The target is a nuclear transport factor 2 family protein from Hyphomicrobiales.

Target sequence: MAKMDMDGLWMVERAFWLDGVEAYEANLHDEAVMVFPGLGILDREAIIDSIRHAPRWTQLEMSDQRAITAGTTAVLAYAAEGRREGAEPYRARCISTYVKRPEGWRMISHQQTPV

Starting nanobody, numbered sequentially along the chain: QVQLVESGGGLVQAGDSLRLSCAASGRTRSILRMAWFRQAPGKEREFVAAILTRDGTTYYADSVRGRFTISKDNAKNTVNLRMNSLKSEDTAIYYCAAKGGIFYSGPPKPENYDYWGQGTQVTVSS

A model of the two together, with the target as the first chain:
């Protein structure tokens, strides 16, 4: 996969943290799932409903970034430190899987493991 | 956008049981986790119990495990806390809380919840 395509996926990954529901609607696969500690397994409907009016992270630092491609699949793995007003920093190791669709790349899964 | 109203508090004797209810209204589809916290005079608000709205998984503080049961009504807009074998140290204001966003919730801390009720008093006399 070309370097520009991977840089684009890293920008989309940041948008899932920093931007609102429009980024989710544009970039989530129809069958996407996310797994968060203490929240269970969330399907696309639950993800969209939960984010629609939620505050977002105000800062995000990503490190230890690794990207793997296999055909029409891309996997991003990274360490994250998120910050928001009035709370301690949140640290996790994360993995996201994207699949290539005719209309572009779509995130099909995401998981966070708190540090 | 989400409103929580507790009911069922009161004065009871040690050893008694009591059932609290939390009614949620508004944009309740966004709620991913509901919880009970309590606050005794002069103390910080502490976690009591939580339930995941999607699959019913429950969590309890060690101090109430085996005595308290959190459950969700089939209507899915009401969460209940059944408190058995009440002790004087259970005396507190009990608060219902709900979390809607997909932020990592982390440990059972108050800052990880987005919506709060006004609280209901539970007083356990000896």
């Amino acid at each position: 996969m070309a370097k520009m395509d991977m840089d684009g996926l890293w920008m989309v990954e940041r948008a899932f943290w920093l931007d609102g529901v429009e980024a989710y609607e544009a970039n989530l696969h129809d069958e996407a799932v996310m797994v968060f500690p203490g929240l269970g397994i969330l399907d696309r409907e639950a993800i969209i409903d939960s984010i629609r009016h939620a505050p977002r992270w105000t800062q995000l630092e990503m490190s230890d970034q690794r990207a793997i491609t296999a055909g029409t699949t891309a996997v991003l793995a990274y360490a994250a430190e998120g910050r928001r007003e009035g709370a301690e920093p949140y640290r996790a190791r994360c993995i996201s899987t994207y699949v290539k669709r005719p209309e572009g790349w779509r995130m099909i899964s995401h998981q966070q493991t708190p540090v | 956008q989400v409103q929580l109203v507790e009911s069922g508090g009161g004065l009871v004797q040690a050893g008694d049981s009591l059932r609290l209810s939390c009614a949620a209204s508004g944009r309740t589809r966004s709620i991913l986790r509901m919880a009970w916290f309590r606050q005794a005079p002069g103390k910080e608000r502490e976690f009591v119990a939580a339930i995941l709205t999607r699959d019913g998984t429950t969590y309890y503080a060690d101090s109430v495990r085996g005595r308290f049961t959190i459950s969700k009504d089939n209507a899915k807009n009401t969460v209940n806390l059944r408190m058995n074998s009440l002790k004087s140290e259970d005396t507190a204001i009990y608060y219902c809380a709900a979390k809607g966003g997909i932020f990592y919730s982390g440990p059972p801390k108050p800052e990880n919840y987005d919506y709060w009720g006004q609280g209901t008093q539970v007083t356990v006399s000896s």

Every structure and every verdict on binding here comes from computation, not from experiment.

The first design makes the replacements G101→P, F103→P and Y104→V in the nanobody's CDR3, and the predicted effect is negative. The prolines restrict the backbone and two aromatic rings are lost, but neither this design nor the start has a reliable placement on the target, so contacts cannot explain the drop. The start remains the incumbent, the best design so far.

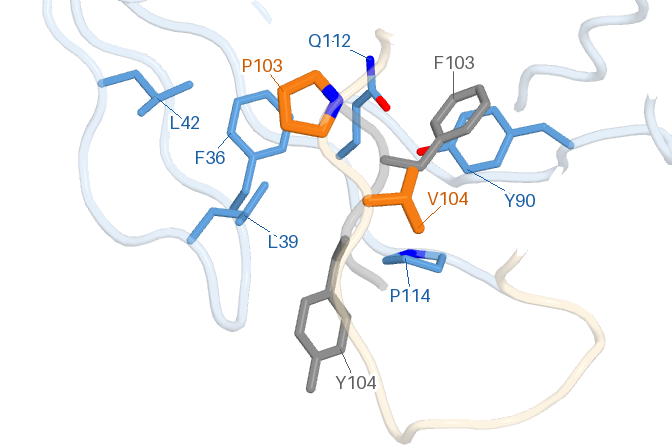
F103→P and Y104→V near target F36, L39 and Y90, with the old binder laid onto the new pose; old side chains are gray, new ones orange and target residues blue. Only one of the repeated predictions is pictured each time, with dashes for its possible hydrogen bonds; a bond that most other predictions lack is treated as absent in the text.

Combining L32→F in CDR1, L52→P in CDR2 and F103→Y in CDR3 gives a poorer predicted binder. The docking is still uncertain, leaving no way to assign the loss to one position. None of the three is kept.

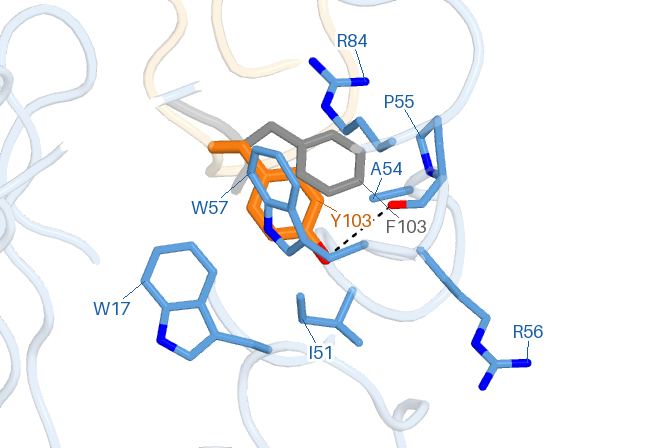
F103→Y with target W17, I51, R56 and W57.

With R27→Q and S30→R in CDR1 and G101→F in CDR3, the nanobody is expected to be a weaker binder. A positive charge moves along CDR1 and CDR3 gains bulk, but again there is no dependable pose to interpret. The start stays in place.

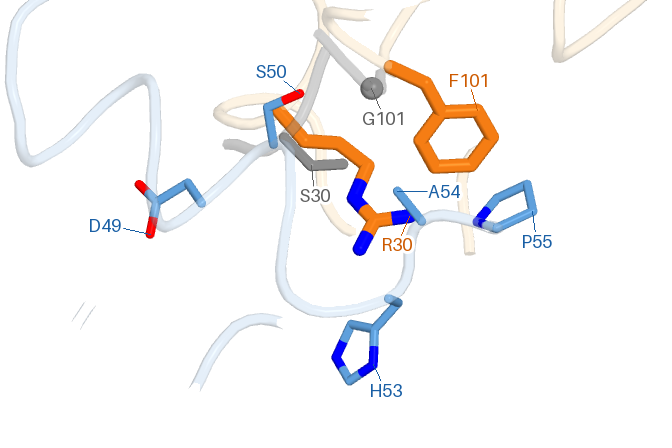
G101→F and S30→R with target D49, S50 and H53.

Pairing R27→Q with the CDR3 replacement D114→E is predicted to boost binding. A credible pose now emerges, in which Q27 hydrogen-bonds to and rests against H53 on a target helix, while E114 makes no consistent contact. A neutral amide is a plausible partner for histidine, but Q27 was also in the previous design, so it cannot take the credit alone. Both replacements enter the incumbent.

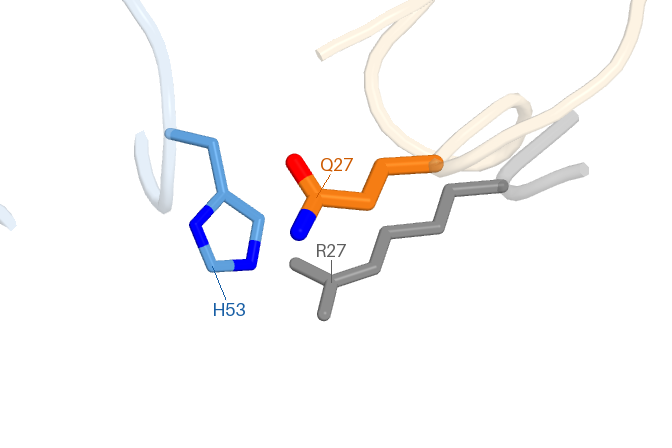
R27→Q with target H53.

Y104→G, alone in CDR3, leaves predicted binding about the same. The tyrosine lay against target Y90, whereas the glycine only grazes target W57. Losing a whole ring at so little cost suggests that it adds little here, or that a more flexible backbone compensates. The incumbent is unchanged.

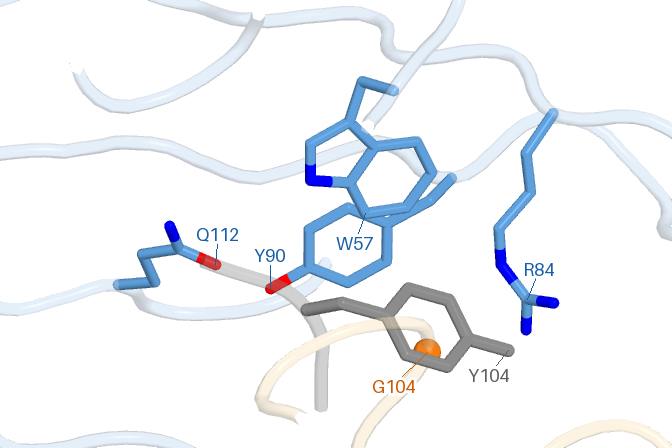
Y104→G with target W57, R84, Y90 and Q112.

The CDR3 pair G100→V and N112→H has an essentially neutral predicted effect. G100 only brushed target S50, while V100 forms a backbone hydrogen bond to it and leans on target A54. Binder position 112 skims target R84 with either side chain. The added contacts bring no clear gain, and the pair is dropped.

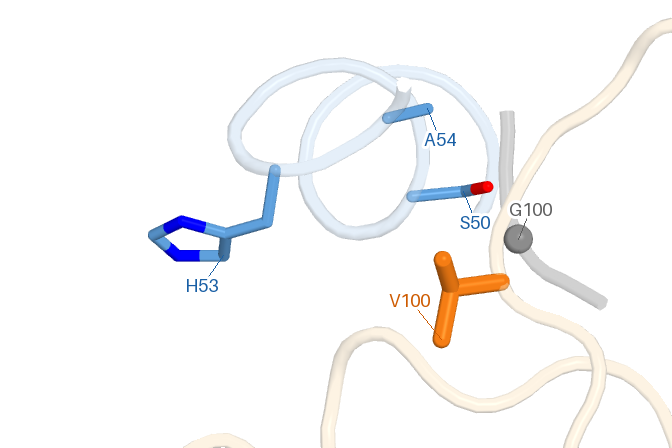
G100→V with target S50, H53 and A54.

G101→E together with I102→P, also in CDR3, is predicted to diminish binding sharply. In the incumbent, G101 shares a backbone-to-backbone hydrogen bond with target S50, and I102 nestles against target Y24, F36 and I51. The variant has no trustworthy pose. Restricting two adjacent backbone positions may disturb this stretch of the loop, and the incumbent stands.

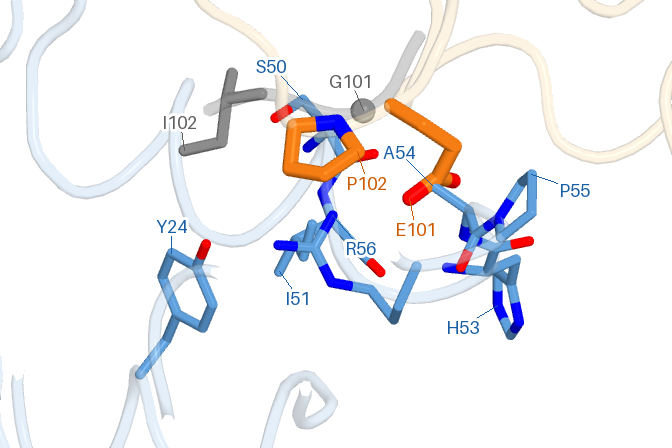
I102→P and G101→E near target Y24, S50, I51 and R56, with the variant laid onto the earlier design's pose.

The next design combines G100→V with I102→P and is a better predicted binder. Position 100 goes from a glancing touch on target S50 to packing against target A54. P102 gives up isoleucine's contact with target Y24, keeps F36 and I51, and adds I47 and S50. The gain comes despite binder K99 moving close to the like charge of target R84.

Neither replacement was part of an improvement with its earlier partner, so the combination seems to matter, perhaps by shaping the loop to fit this largely nonpolar surface. This design becomes the incumbent.

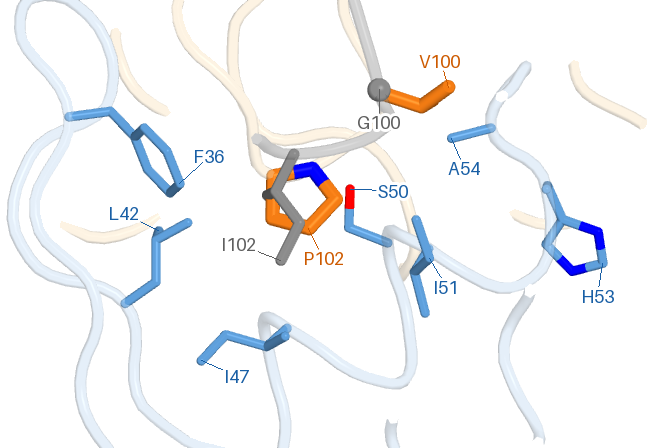
I102→P and G100→V with target F36, I47, S50, I51 and A54.

For L32→A in CDR1 with R54→K in CDR2, the predicted effect is strongly negative. L32 covered target L39, L42 and S50, while R54 formed a salt bridge with target D43 and lay against A46. No convincing pose survives. Alanine is probably too short to cover the leucines, and lysine keeps the charge but lacks arginine's broad hydrogen-bonding group. Either could be responsible, and both are discarded.

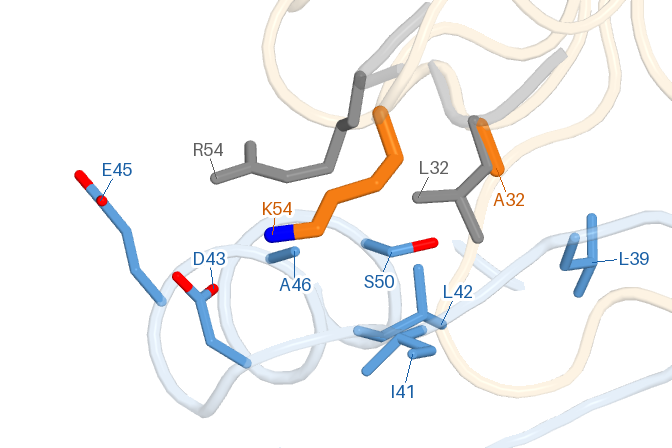
R54→K and L32→A near target L39, L42, D43 and A46, with the variant laid onto the earlier design's pose.

A design carrying Y59→F in CDR2 with P107→I and Y115→G in CDR3 is expected to be a much weaker binder. Beforehand, P107 rested on target G38, Y59 just reached the same residue, and Y115 brushed target H53. Such light contacts do not readily explain why the docking becomes unreliable, though these residues might support the nanobody's own loops. The incumbent holds.

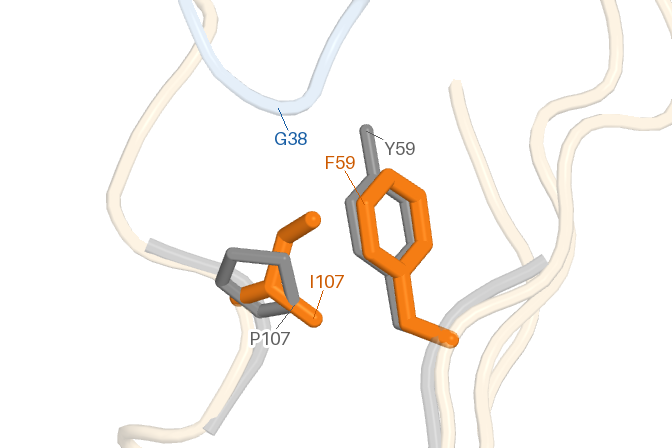
P107→I and Y59→F near target G38, with the variant laid onto the earlier design's pose.

Three CDR3 replacements, G101→E, Y104→G and P107→L, together yield a better predicted binder. Position 101 trades a backbone hydrogen bond to target S50 for a salt bridge with target R56. Y104 had packed against target P37, Y90 and P114, while G104 only skims the nearby surface. Position 107 shifts from target G38 to P37. Meanwhile, the unedited binder F103 gains contacts with target F16, W17 and F36.

One reading is that removing the ring at 104 lets its neighbor settle among the target's aromatic residues. Yet G104 was neutral alone, and E101 appeared in a much poorer design before V100 was present, so the benefit belongs to the set in this context. All three join the incumbent.

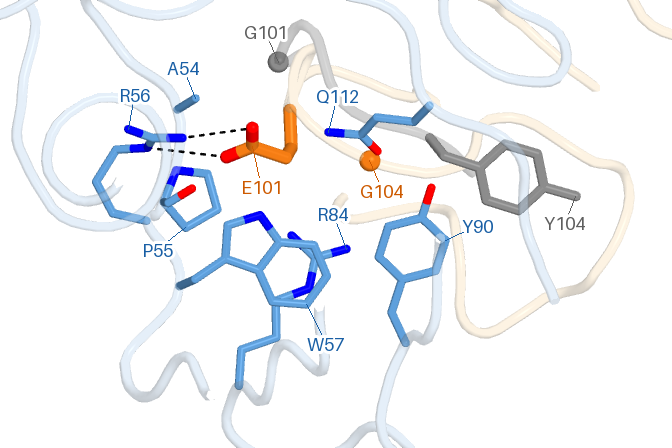
Y104→G and G101→E with target R56, W57, Y90 and Q112.

R54→K in CDR2, with P102→L and G106→Q in CDR3, makes a far poorer predicted binder. In the incumbent, R54 forms salt bridges with target D43 and E45 and packs against A46, P102 sits on target S50 and I51, and G106 makes a backbone-to-backbone hydrogen bond with target P37. The variant cannot be placed with confidence. Both designs containing K54 have now fallen steeply, which casts suspicion on lysine without isolating it. Nothing is carried forward.

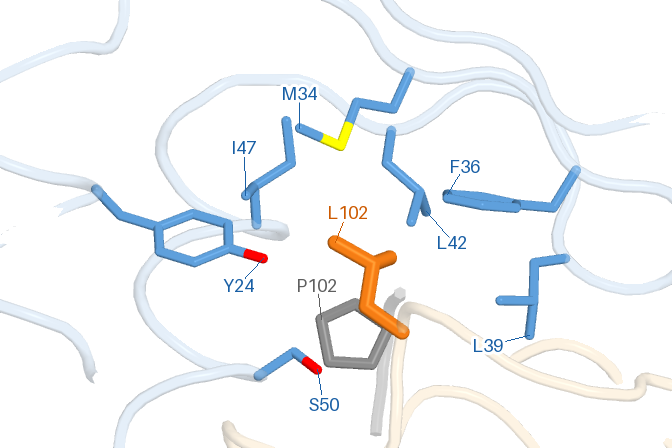
P102→L with target Y24, M34, F36, I47 and S50.

Introducing S30→H in CDR1 and G106→M in CDR3 is predicted to diminish binding greatly. S30 had a backbone hydrogen bond to target S50, and G106 had its backbone bond with target P37. The pose again becomes uncertain. Both are small residues lying close to the target, so larger side chains may crowd the approach or alter the loops. The incumbent keeps its serine and glycine.

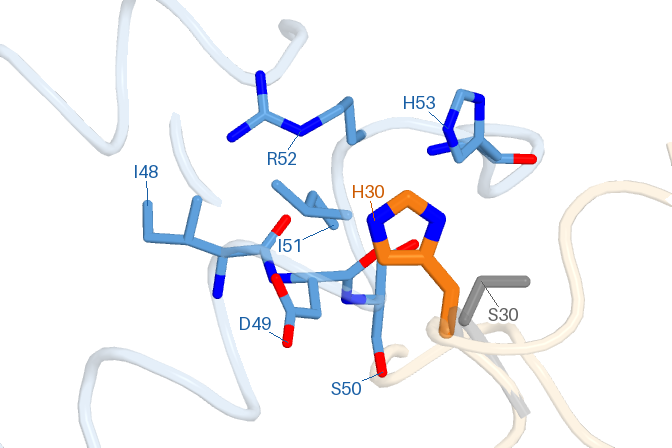
S30→H near target D49, S50 and H53, with the variant laid onto the earlier design's pose.

With F103→Y as its only change, the next design is expected to be a stronger binder. The CDR3 phenylalanine packed against target F16, W17, M34, F36 and H110. Tyrosine keeps all of these, replaces a backbone hydrogen bond to target W57 with packing against it, and reaches target Q112. Elsewhere, binder G104 gains a backbone hydrogen bond to that Q112 and binder E111 meets target A87, while binder R29 loses its salt bridge with target E45.

A ring with a polar tip plausibly suits a pocket that mixes aromatic and polar side chains, although no hydrogen bond from the hydroxyl is evident. The same replacement was in a poorer design early on, with other partners and no settled pose. Here it earns the credit, and joins the incumbent.

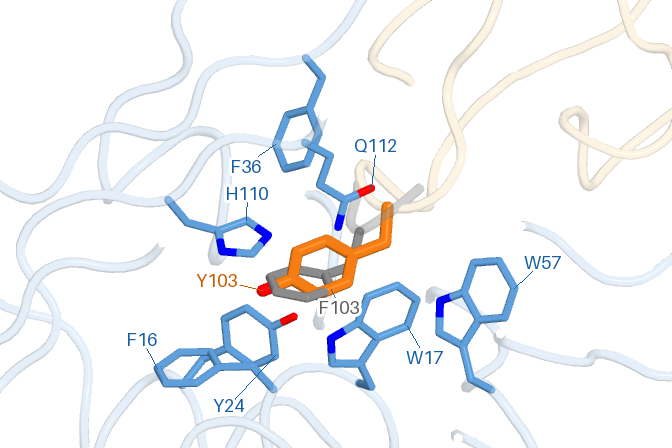
F103→Y with target F16, W17, F36, W57, H110 and Q112.

For the single CDR3 replacement S105→I, the predicted effect is heavily negative. Serine hydrogen-bonded to the backbone of target P37 and touched L39, whereas isoleucine lacks the hydroxyl and lies against target Y90 instead. Binder S30 and R33 lose hydrogen bonds to the backbones of target D49 and P37, respectively, and Y103 loses target Q112.

New contacts from binder R29, K99 and Y103 to target E45, L39 and Y24, respectively, do not make up the difference. The small polar serine appears to hold the loop in register, so it stays.

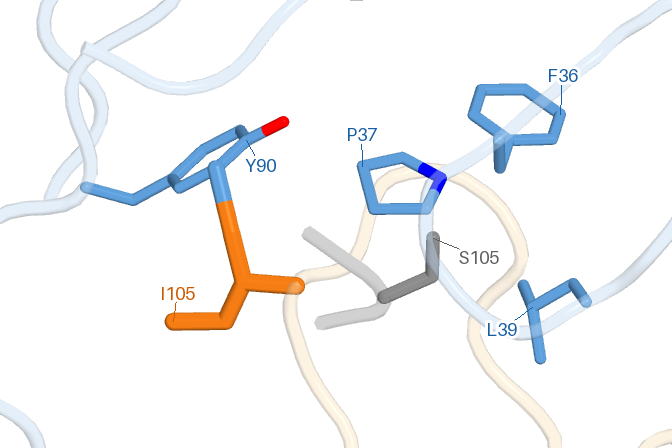
S105→I with target F36, P37, L39 and Y90.

The best design overall is therefore the incumbent that gained Y103. It carries R27→Q, G100→V, G101→E, I102→P, F103→Y, Y104→G, P107→L and D114→E, has a confidently modelled interface, and is a far better predicted binder than the start.

Final sequence: QVQLVESGGGLVQAGDSLRLSCAASGQTRSILRMAWFRQAPGKEREFVAAILTRDGTTYYADSVRGRFTISKDNAKNTVNLRMNSLKSEDTAIYYCAAKVEPYGSGLPKPENYEYWGQGTQVTVSS

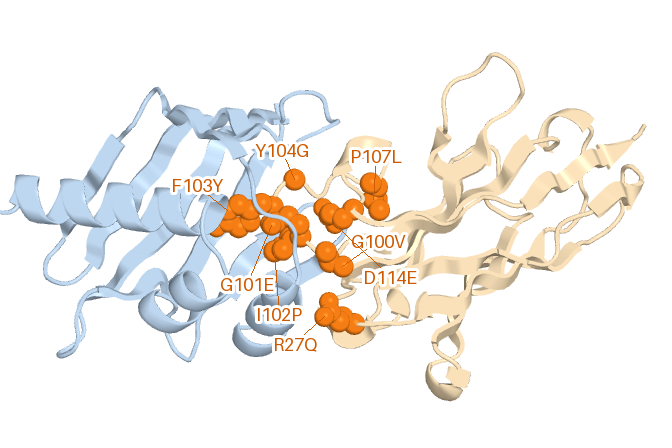
The whole final complex, with the target pale blue, the binder pale orange and side chains that differ from the start shown as orange spheres.

Against this target, the predictions favor a CDR3 that places an aromatic ring at position 103, with tyrosine preferred to phenylalanine, among target F16, W17, M34, F36, W57, H110 and Q112. Compact nonpolar residues lead into it, with V100 on target A54 and P102 on target F36 and I51. Small residues follow: G104 bonds through its backbone to target Q112, S105 offers a hydroxyl to the backbone of target P37, and position 106 remains glycine.

Around that core, the favored design covers target L39 with binder L32 and L52, and meets the target's P37–G38 loop with binder R33, Y59 and L107. Binder Q27 and S30 supply neutral hydrogen bonds to target H53 and the backbone of D49. Opposite charges pair up, with binder R54 at target D43, E101 at target R56 and E114 at target R84, though none of these was tested alone.

The clearest thing to avoid is a bulky nonpolar residue such as isoleucine at binder position 105. On evidence from combined replacements only, the predictions also disfavor enlarging S30 or G106, shrinking L32 and exchanging R54 for lysine. Replacements at 100–104 are best judged together, since the same side chain can appear in a stronger or a weaker predicted binder depending on its neighbors.